# Nanobody mutations at the surface of an archaeal RelE/ParE toxin

The surface covered by the binder comprised a strand near the target's N terminus, the following loop and adjacent helices, where aromatic side chains lay among charged ones. The target was an archaeal type II toxin-antitoxin system toxin of the RelE/ParE family, and the binder was a 126-residue nanobody. All structures and binding outcomes were computed rather than measured.

Target sequence: MIYTLIFRENWDRYFSKMDRMTQERIWKKIMQLKNEGSYRGLRYGVNLCVVEVGQHRICFSVDEKQKTKKIYFIGDHKEYEKWYMSF

Starting nanobody: QVQLVESGGGLVQAGDSLRLSCAASGRTSGVVLMAWFRQAPGKEREFVAAIMKYFGTTYYADSVRGRFTISKDNAKNTVNLRMNSLKSEDTAIYYCAAANEYNDDLLSDPDFYKYWGQGTQVTVSS

Folding the sequences together gives this model.
């Protein structure tokens, strides 16, 4: 089943600055999110999922009723911790 | 909150080439897909071509494949449509459209696109 991917404002804040090869690896992973999958939760009590590509993390939500996945954040582990602490 | 402005339309003869441009401004970071649609008088808006923000993946309607080329300049937030071998059937108002969503089954559906320009007229005389 195909999910619609929704890209939030500032989702690519760090992604846009990455080298081409890193962008390509991450983009391939983003495109895989169109498919059904099982994902690790960001943390207990937060309704967000995370997948990893090397040192980088993609954070997103899943809406099973509308069949959408909303991309909130992509960054390396330092950028992720800064973003994560802003909750 | 995204504004799209088309330019480059005009009157040309069959067989000629023309280049359309679409400039995007505003809160564009979420825009991952930009497209061209066209509408002839009395007809519904039809899909022409689309391009992804990253890696330049392109999609074309069968009626324009091989004649039209969509391209982008992310630094200028512009998308271009180079139209070669124009035919009278290409006469229409050409609209730029943009989406913060991606679903490759819905690319040709005008309802999938959230933002629209005002359009630019292309007229191909025989």
């Amino acid at each position: 089943m195909i999910y619609t991917l929704i890209f939030r404002e500032n989702w690519d804040r760090y992604f846009s600055k990455m080298d081409r090869m890193t962008q390509e690896r991450i983009w391939k992973k983003i495109m895989q999110l169109k498919n059904e999958g099982s994902y690790r939760g960001l943390r207990y009590g937060v309704n967000l999922c995370v997948v990893e590509v090397g040192q980088h993390r993609i954070c997103f939500s899943v809406d099973e009723k509308q069949k959408t996945k909303k991309i909130y954040f992509i960054g390396d582990h330092k950028e992720y911790e800064k973003w994560y602490m802003s909750f | 909150q995204v504004q799209l402005v088309e330019s480059g339309g005009g009157l040309v003869q069959a067989g000629d080439s023309l280049r359309l441009s679409c400039a995007a401004s505003g809160r564009t970071s979420g825009v991952v897909l930009m497209a061209w649609f066209r509408q002839a008088p009395g007809k519904e808006r039809e899909f022409v071509a689309a391009i992804m923000k990253y890696f330049g993946t392109t999609y074309y309607a069968d009626s324009v494949r091989g004649r039209f080329t969509i391209s982008k300049d992310n630094a200028k937030n512009t998308v271009n449509l180079r139209m070669n071998s124009l035919k009278s059937e290409d006469t229409a108002i050409y609209y730029c459209a943009a989406a913060n969503e991606y679903n490759d089954d819905l690319l040709s559906d005008p309802d999938f696109y959230k933002y629209w320009g005002q359009g630019t007229q292309v007229t191909v005389s025989s």

Numbering is sequential along each chain, without an antibody scheme, and all mutations were in the binder. Each variant was compared with the parent sequence, the best design up to that point.

## Arg27 to Lys, Gly30 to Arg, Met52 to Val and Asp105 to Val

The predicted effect of these mutations on affinity was strongly detrimental. In CDR1, Lys27 only grazed target Glu9, against which arginine had rested, while Arg30 now lay against it. Val52 in CDR2 kept the contact with target Trp27, and Val105 in CDR3 lost a marginal one with target Ile2. These modest shifts singled out no cause.

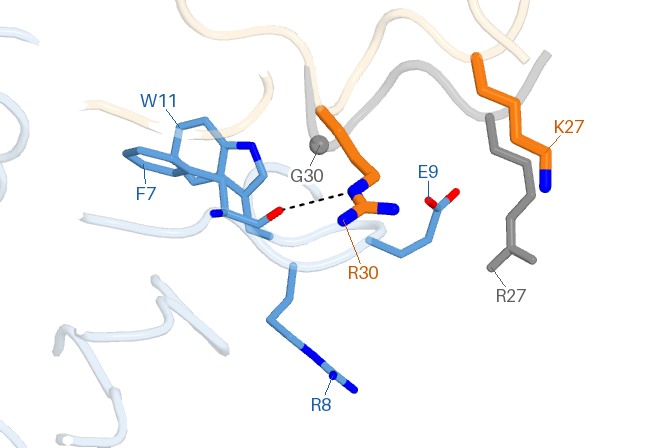
Gly30 to Arg and Arg27 to Lys near target Phe7, Arg8, Glu9 and Trp11, with old side chains gray, new ones orange and target residues blue. Only one of the repeated predictions is pictured each time, with dashes for its possible hydrogen bonds; some don't hold up in repeat predictions, and the text doesn't count them.

## Gly30 to Leu, Tyr54 to Arg, Asp104 to Phe and Leu106 to Phe

In the presence of these mutations, predicted binding appeared greatly diminished, and the binder could not be placed reliably. In the parent, Tyr54 had lain against target Trp11 and Phe15 and hydrogen-bonded to target Asp12, while Asp104 had formed a salt bridge with target Lys34. Replacing either may have contributed.

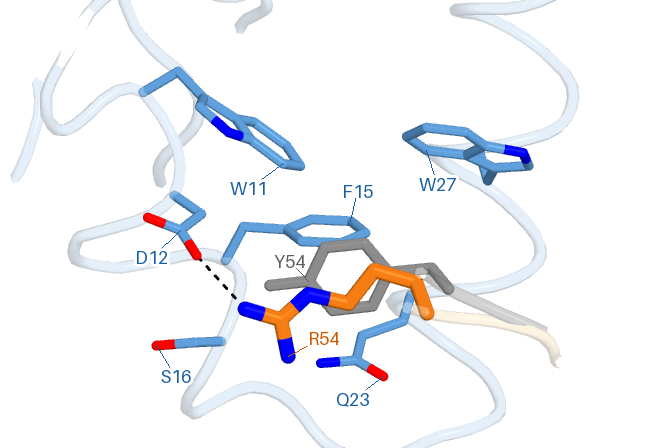
Tyr54 to Arg near target Trp11, Asp12, Phe15 and Trp27.

## Phe55 to Asp, Glu101 to Ala, Ser108 to Thr and Lys114 to Ala

This combination amounted to a predicted upgrade to binding and became the parent sequence. Phe55 had spread across target Arg20, Gln23, Glu24 and Trp27, whereas Asp55 touched and hydrogen-bonded to Trp27, whose indole NH can donate to a carboxylate. Ala101 kept contact with target Ile6 but left Thr4, and positions 108 and 114 made no lasting contact. Binder Val32 and Tyr54 also reached target Trp27, although Val32 left target Trp11 and Ser29 lost hydrogen bonds. No single mutation could be credited.

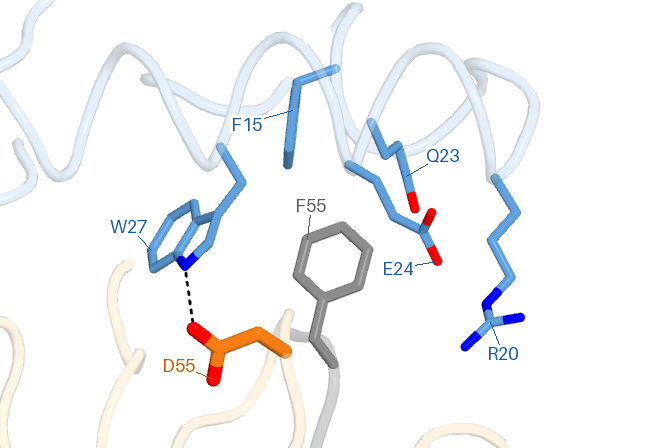
Phe55 to Asp near target Arg20, Gln23, Glu24 and Trp27.

## Arg27 to Lys

The Arg27 to Lys variant was predicted to bind about equally, and the parent was retained. Lysine preserved the salt bridge to target Glu9, suggesting that either cation served here.

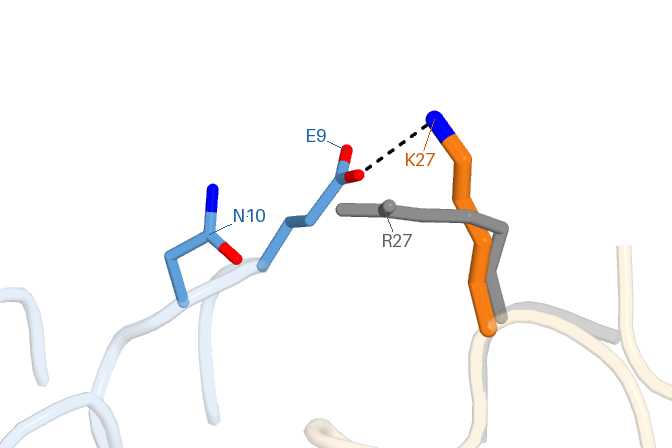
Arg27 to Lys beside target Glu9 and Asn10.

## Ala101 to Val

With Ala101 to Val, the binder was predicted to hold the target less firmly. Both residues touched target Ile6, so the contacts offered no explanation. The branched side chain may have fitted poorly between positions 100 and 102, whose backbones paired with the target strand.

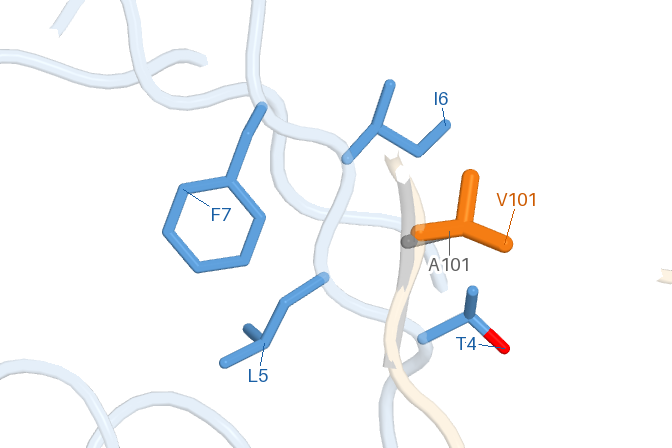
Ala101 to Val beside target Thr4, Leu5, Ile6 and Phe7.

## Val32 to Ser and Asp55 to Ser

Against this variant, the parent remained the better predicted binder. Ser32 kept target Phe7 but lost Trp27, and Ser55 touched that tryptophan without the hydrogen bond. New contacts, including a salt bridge from binder Lys53 to target Asp12, apparently did not offset the looser hold on this ring.

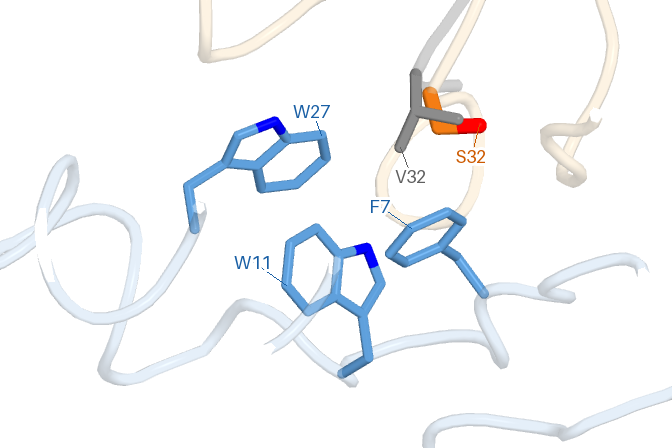
Val32 to Ser near target Phe7, Trp11 and Trp27.

## Val32 to Trp, Asp55 to Tyr, Asn100 to Leu and Tyr102 to Trp

The expected effect of these mutations on affinity was strongly detrimental. Trp32 and Leu100 kept their predecessors' contacts, Tyr55 hydrogen-bonded to the backbone of target Gln23 and Glu24, and Trp102 added side-chain contact with target Leu5. However, Tyr55 lacked the hydrogen bond to target Trp27, Tyr54 left that ring, and Ala101 left target Ile6. The combined bulk may have displaced the loops.

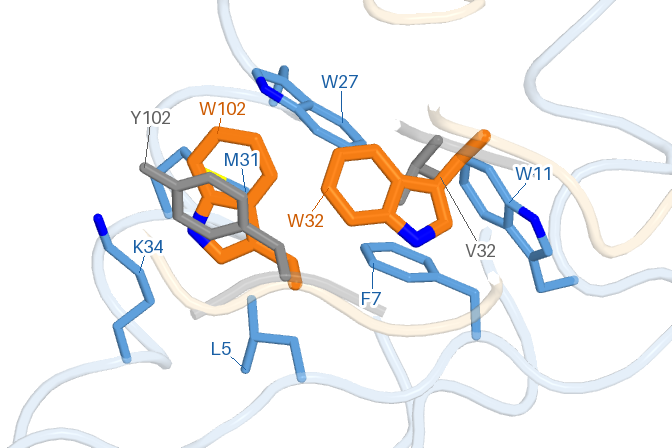
Tyr102 to Trp and Val32 to Trp near target Leu5, Phe7, Trp27, Met31 and Lys34.

## Ser29 to Tyr and Tyr54 to Ile

With both mutations present, modelled binding appeared diminished. Tyr29 kept the backbone hydrogen bond to target Trp11. Ile54 retained target Phe15 and Trp27 and gained a backbone hydrogen bond to Arg20, but lost Trp11 and the hydrogen bond to Asp12. Tyrosine's ring and hydroxyl plausibly suited this mixed patch better, although the mutations were not separated.

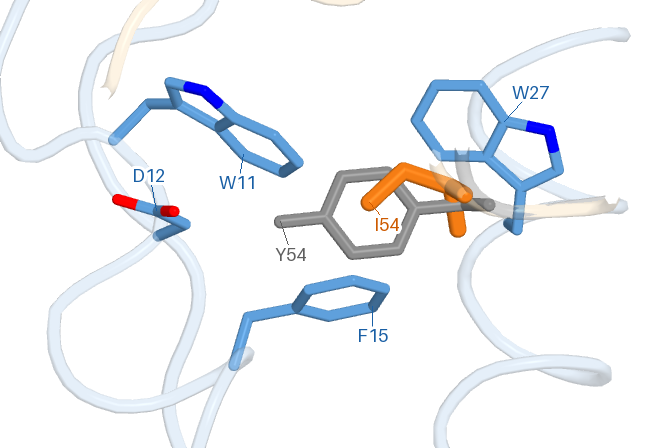
Tyr54 to Ile near target Trp11, Asp12, Phe15 and Trp27.

## Gly30 to Ala and Tyr102 to Phe

This pair was a predicted upgrade to binding and was carried forward. Gly30 had only brushed the target, whereas the Ala30 backbone hydrogen-bonded to target Trp11 and Asp12, perhaps because alanine restrained CDR1. Phe102 kept the backbone pairing with target Leu5 and contact with Lys34, though not Met31. Binder Arg27 moved its salt bridge from target Glu9 to Asp12, and Val32 regained target Trp11. Either mutation could have supplied the gain.

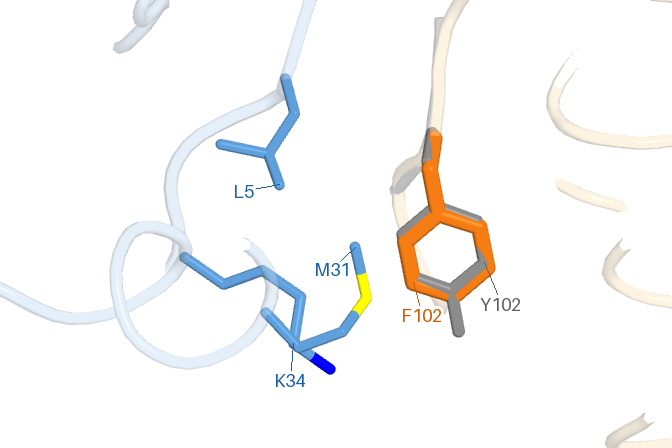
Tyr102 to Phe near target Leu5, Met31 and Lys34.

## Ser29 to Ile

The Ser29 to Ile variant was predicted to bind worse. Serine had hydrogen-bonded to target Asp12, which isoleucine could only rest against. The Arg27 salt bridge and the Ala30 bond to target Trp11 also disappeared, suggesting that the small hydroxyl side chain helped organize CDR1.

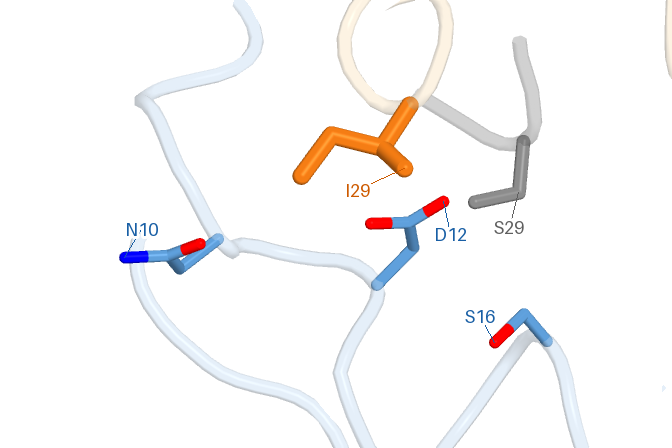
Ser29 to Ile near target Asn10, Asp12 and Ser16.

## Ala101 to Tyr

With Ala101 to Tyr, the modelled binder held the target far less firmly. Tyrosine still touched target Ile6, but binder Phe112 left target Thr4 and Arg27 lost its hydrogen bond to target Asn10. Together with the valine result, this suggested little room beside the strand.

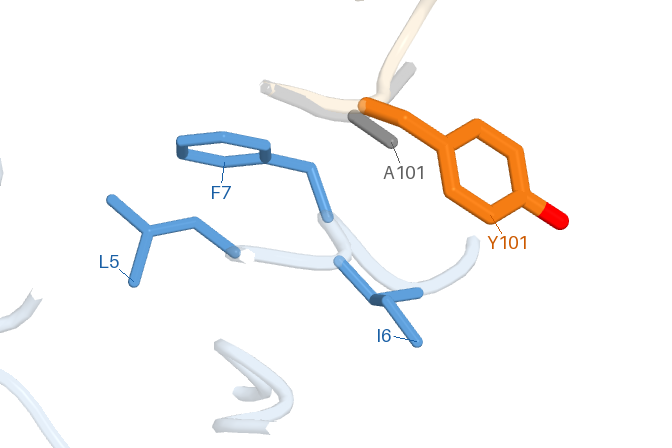
Ala101 to Tyr beside target Leu5, Ile6 and Phe7.

## Arg27 to Lys in the Ala30, Phe102 background

The Arg27 to Lys variant roughly matched the parent as a predicted binder and was not adopted. Arginine had bonded to target Asn10 and Asp12, whereas lysine merely skimmed Glu9 and Asn10. Those arginine contacts therefore seemed dispensable, at least with a positive charge retained.

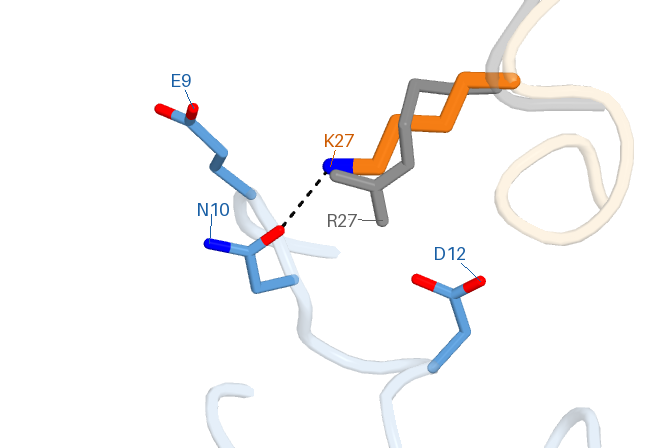
Arg27 to Lys near target Glu9, Asn10 and Asp12.

## Arg27 to Gly, Phe102 to Trp, Leu106 to Phe and Phe112 to Ser

The computed effect of these mutations on affinity was strongly detrimental. Gly27 gave up the bonds to target Asn10 and Asp12, and Ser29 also released Asp12. Trp102 lay against target Leu5 and Met31 instead of Lys34, while neither Phe106 nor Ser112 maintained contact with target Thr4. The loss may have been shared between CDR1 and CDR3.

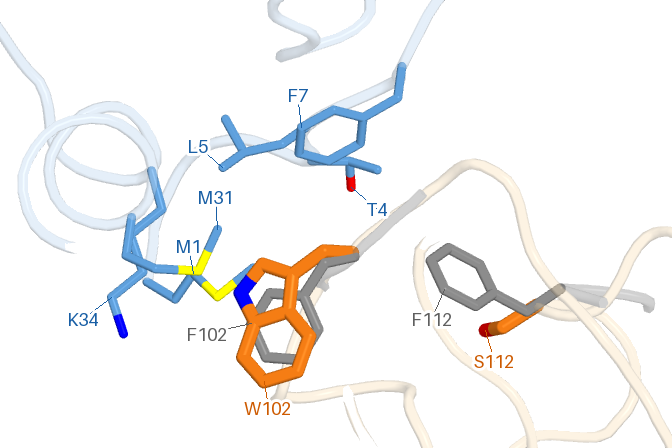
Phe102 to Trp and Phe112 to Ser near target Thr4, Leu5, Met31 and Lys34.

## Val32 to Ser and Asn100 to Phe

In the presence of this pair, predicted binding appeared greatly diminished. Valine had touched target Phe7, Trp11 and Trp27, but the smaller, polar serine reached only Phe7. Phe100 preserved the backbone bond to target Phe7. Lost hydrophobic contact was a plausible cause, although a penalty from Phe100 could not be excluded.

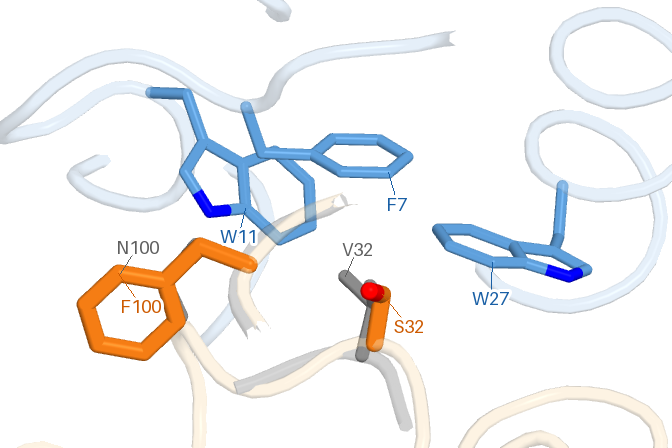
Val32 to Ser and Asn100 to Phe near target Phe7, Trp11 and Trp27.

## Arg27 to Tyr, Val32 to Ala, Asn100 to Ile and Leu106 to Val

This set represented a large predicted downgrade to binding and yielded no dependable model of the complex. It removed the charge that had paired with target Asp12, shortened the side chain among the target's aromatic rings, and placed a branched residue opposite target Phe7. Their separate effects were unresolved.

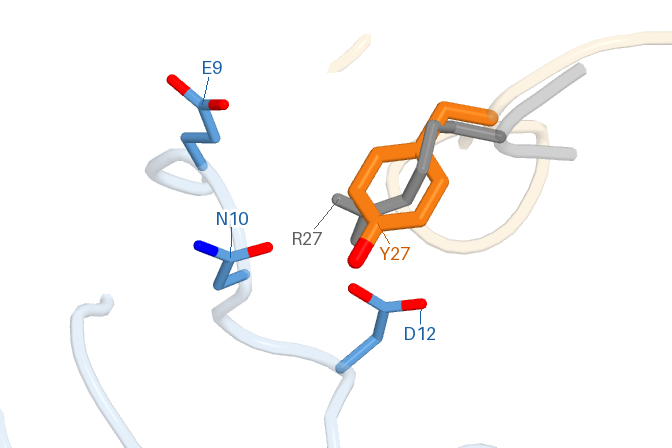
Arg27 to Tyr near target Glu9, Asn10 and Asp12, with the variant laid onto the parent's pose.

## Met52 to Arg

The Met52 to Arg variant was predicted to bind better and replaced the parent. Methionine had touched target Trp27 and Met31. Arginine kept only Met31 and brought its charge close to the like-charged target Lys34, while binder Ala101 left target Ile6. The contacts did not explain the improvement.

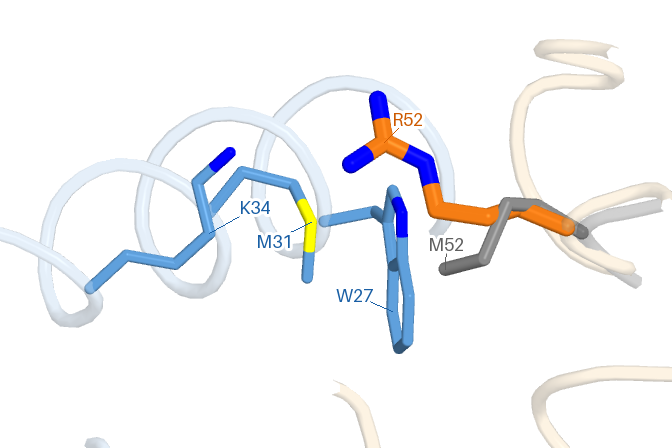
Met52 to Arg near target Trp27, Met31 and Lys34.

## The resulting design

The best design carried Gly30 to Ala, Met52 to Arg, Phe55 to Asp, Glu101 to Ala, Tyr102 to Phe, Ser108 to Thr and Lys114 to Ala. Its interface was modelled confidently, and its predicted binding far exceeded that of the starting nanobody.

Final sequence: QVQLVESGGGLVQAGDSLRLSCAASGRTSAVVLMAWFRQAPGKEREFVAAIRKYDGTTYYADSVRGRFTISKDNAKNTVNLRMNSLKSEDTAIYYCAAANAFNDDLLTDPDFYAYWGQGTQVTVSS

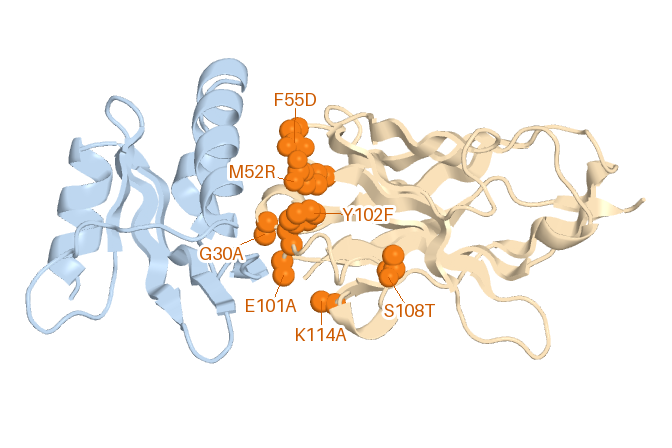
The final complex, with the target pale blue, the binder pale orange and side chains that differ from the start as orange spheres.

## What the predictions favored

Along the target strand, the predictions favored backbone pairing of binder Asn100 and Phe102 with target Phe7 and Leu5, with a small alanine between them. Binder Asn103 and Phe112 covered target Thr4, and the acidic Asp104 paired with target Lys34.

At the target's Phe7, Trp11, Phe15 and Trp27, the favored design offered a compact hydrophobic Val32, an aromatic Tyr54 and a hydrogen-bond acceptor in Asp55. Around target Asp12, it used a hydroxyl at Ser29, the backbone of Ala30, and arginine at 27, where lysine did about as well. Arginine was preferred to methionine at 52 for unclear reasons.

The clearest changes to avoid were enlarging Ala101 and replacing Ser29 with a bulky hydrophobic residue. Replacing Val32, Tyr54 or Asn100, or placing tryptophan at 102, also accompanied weaker predicted binding, but only in combination with other mutations.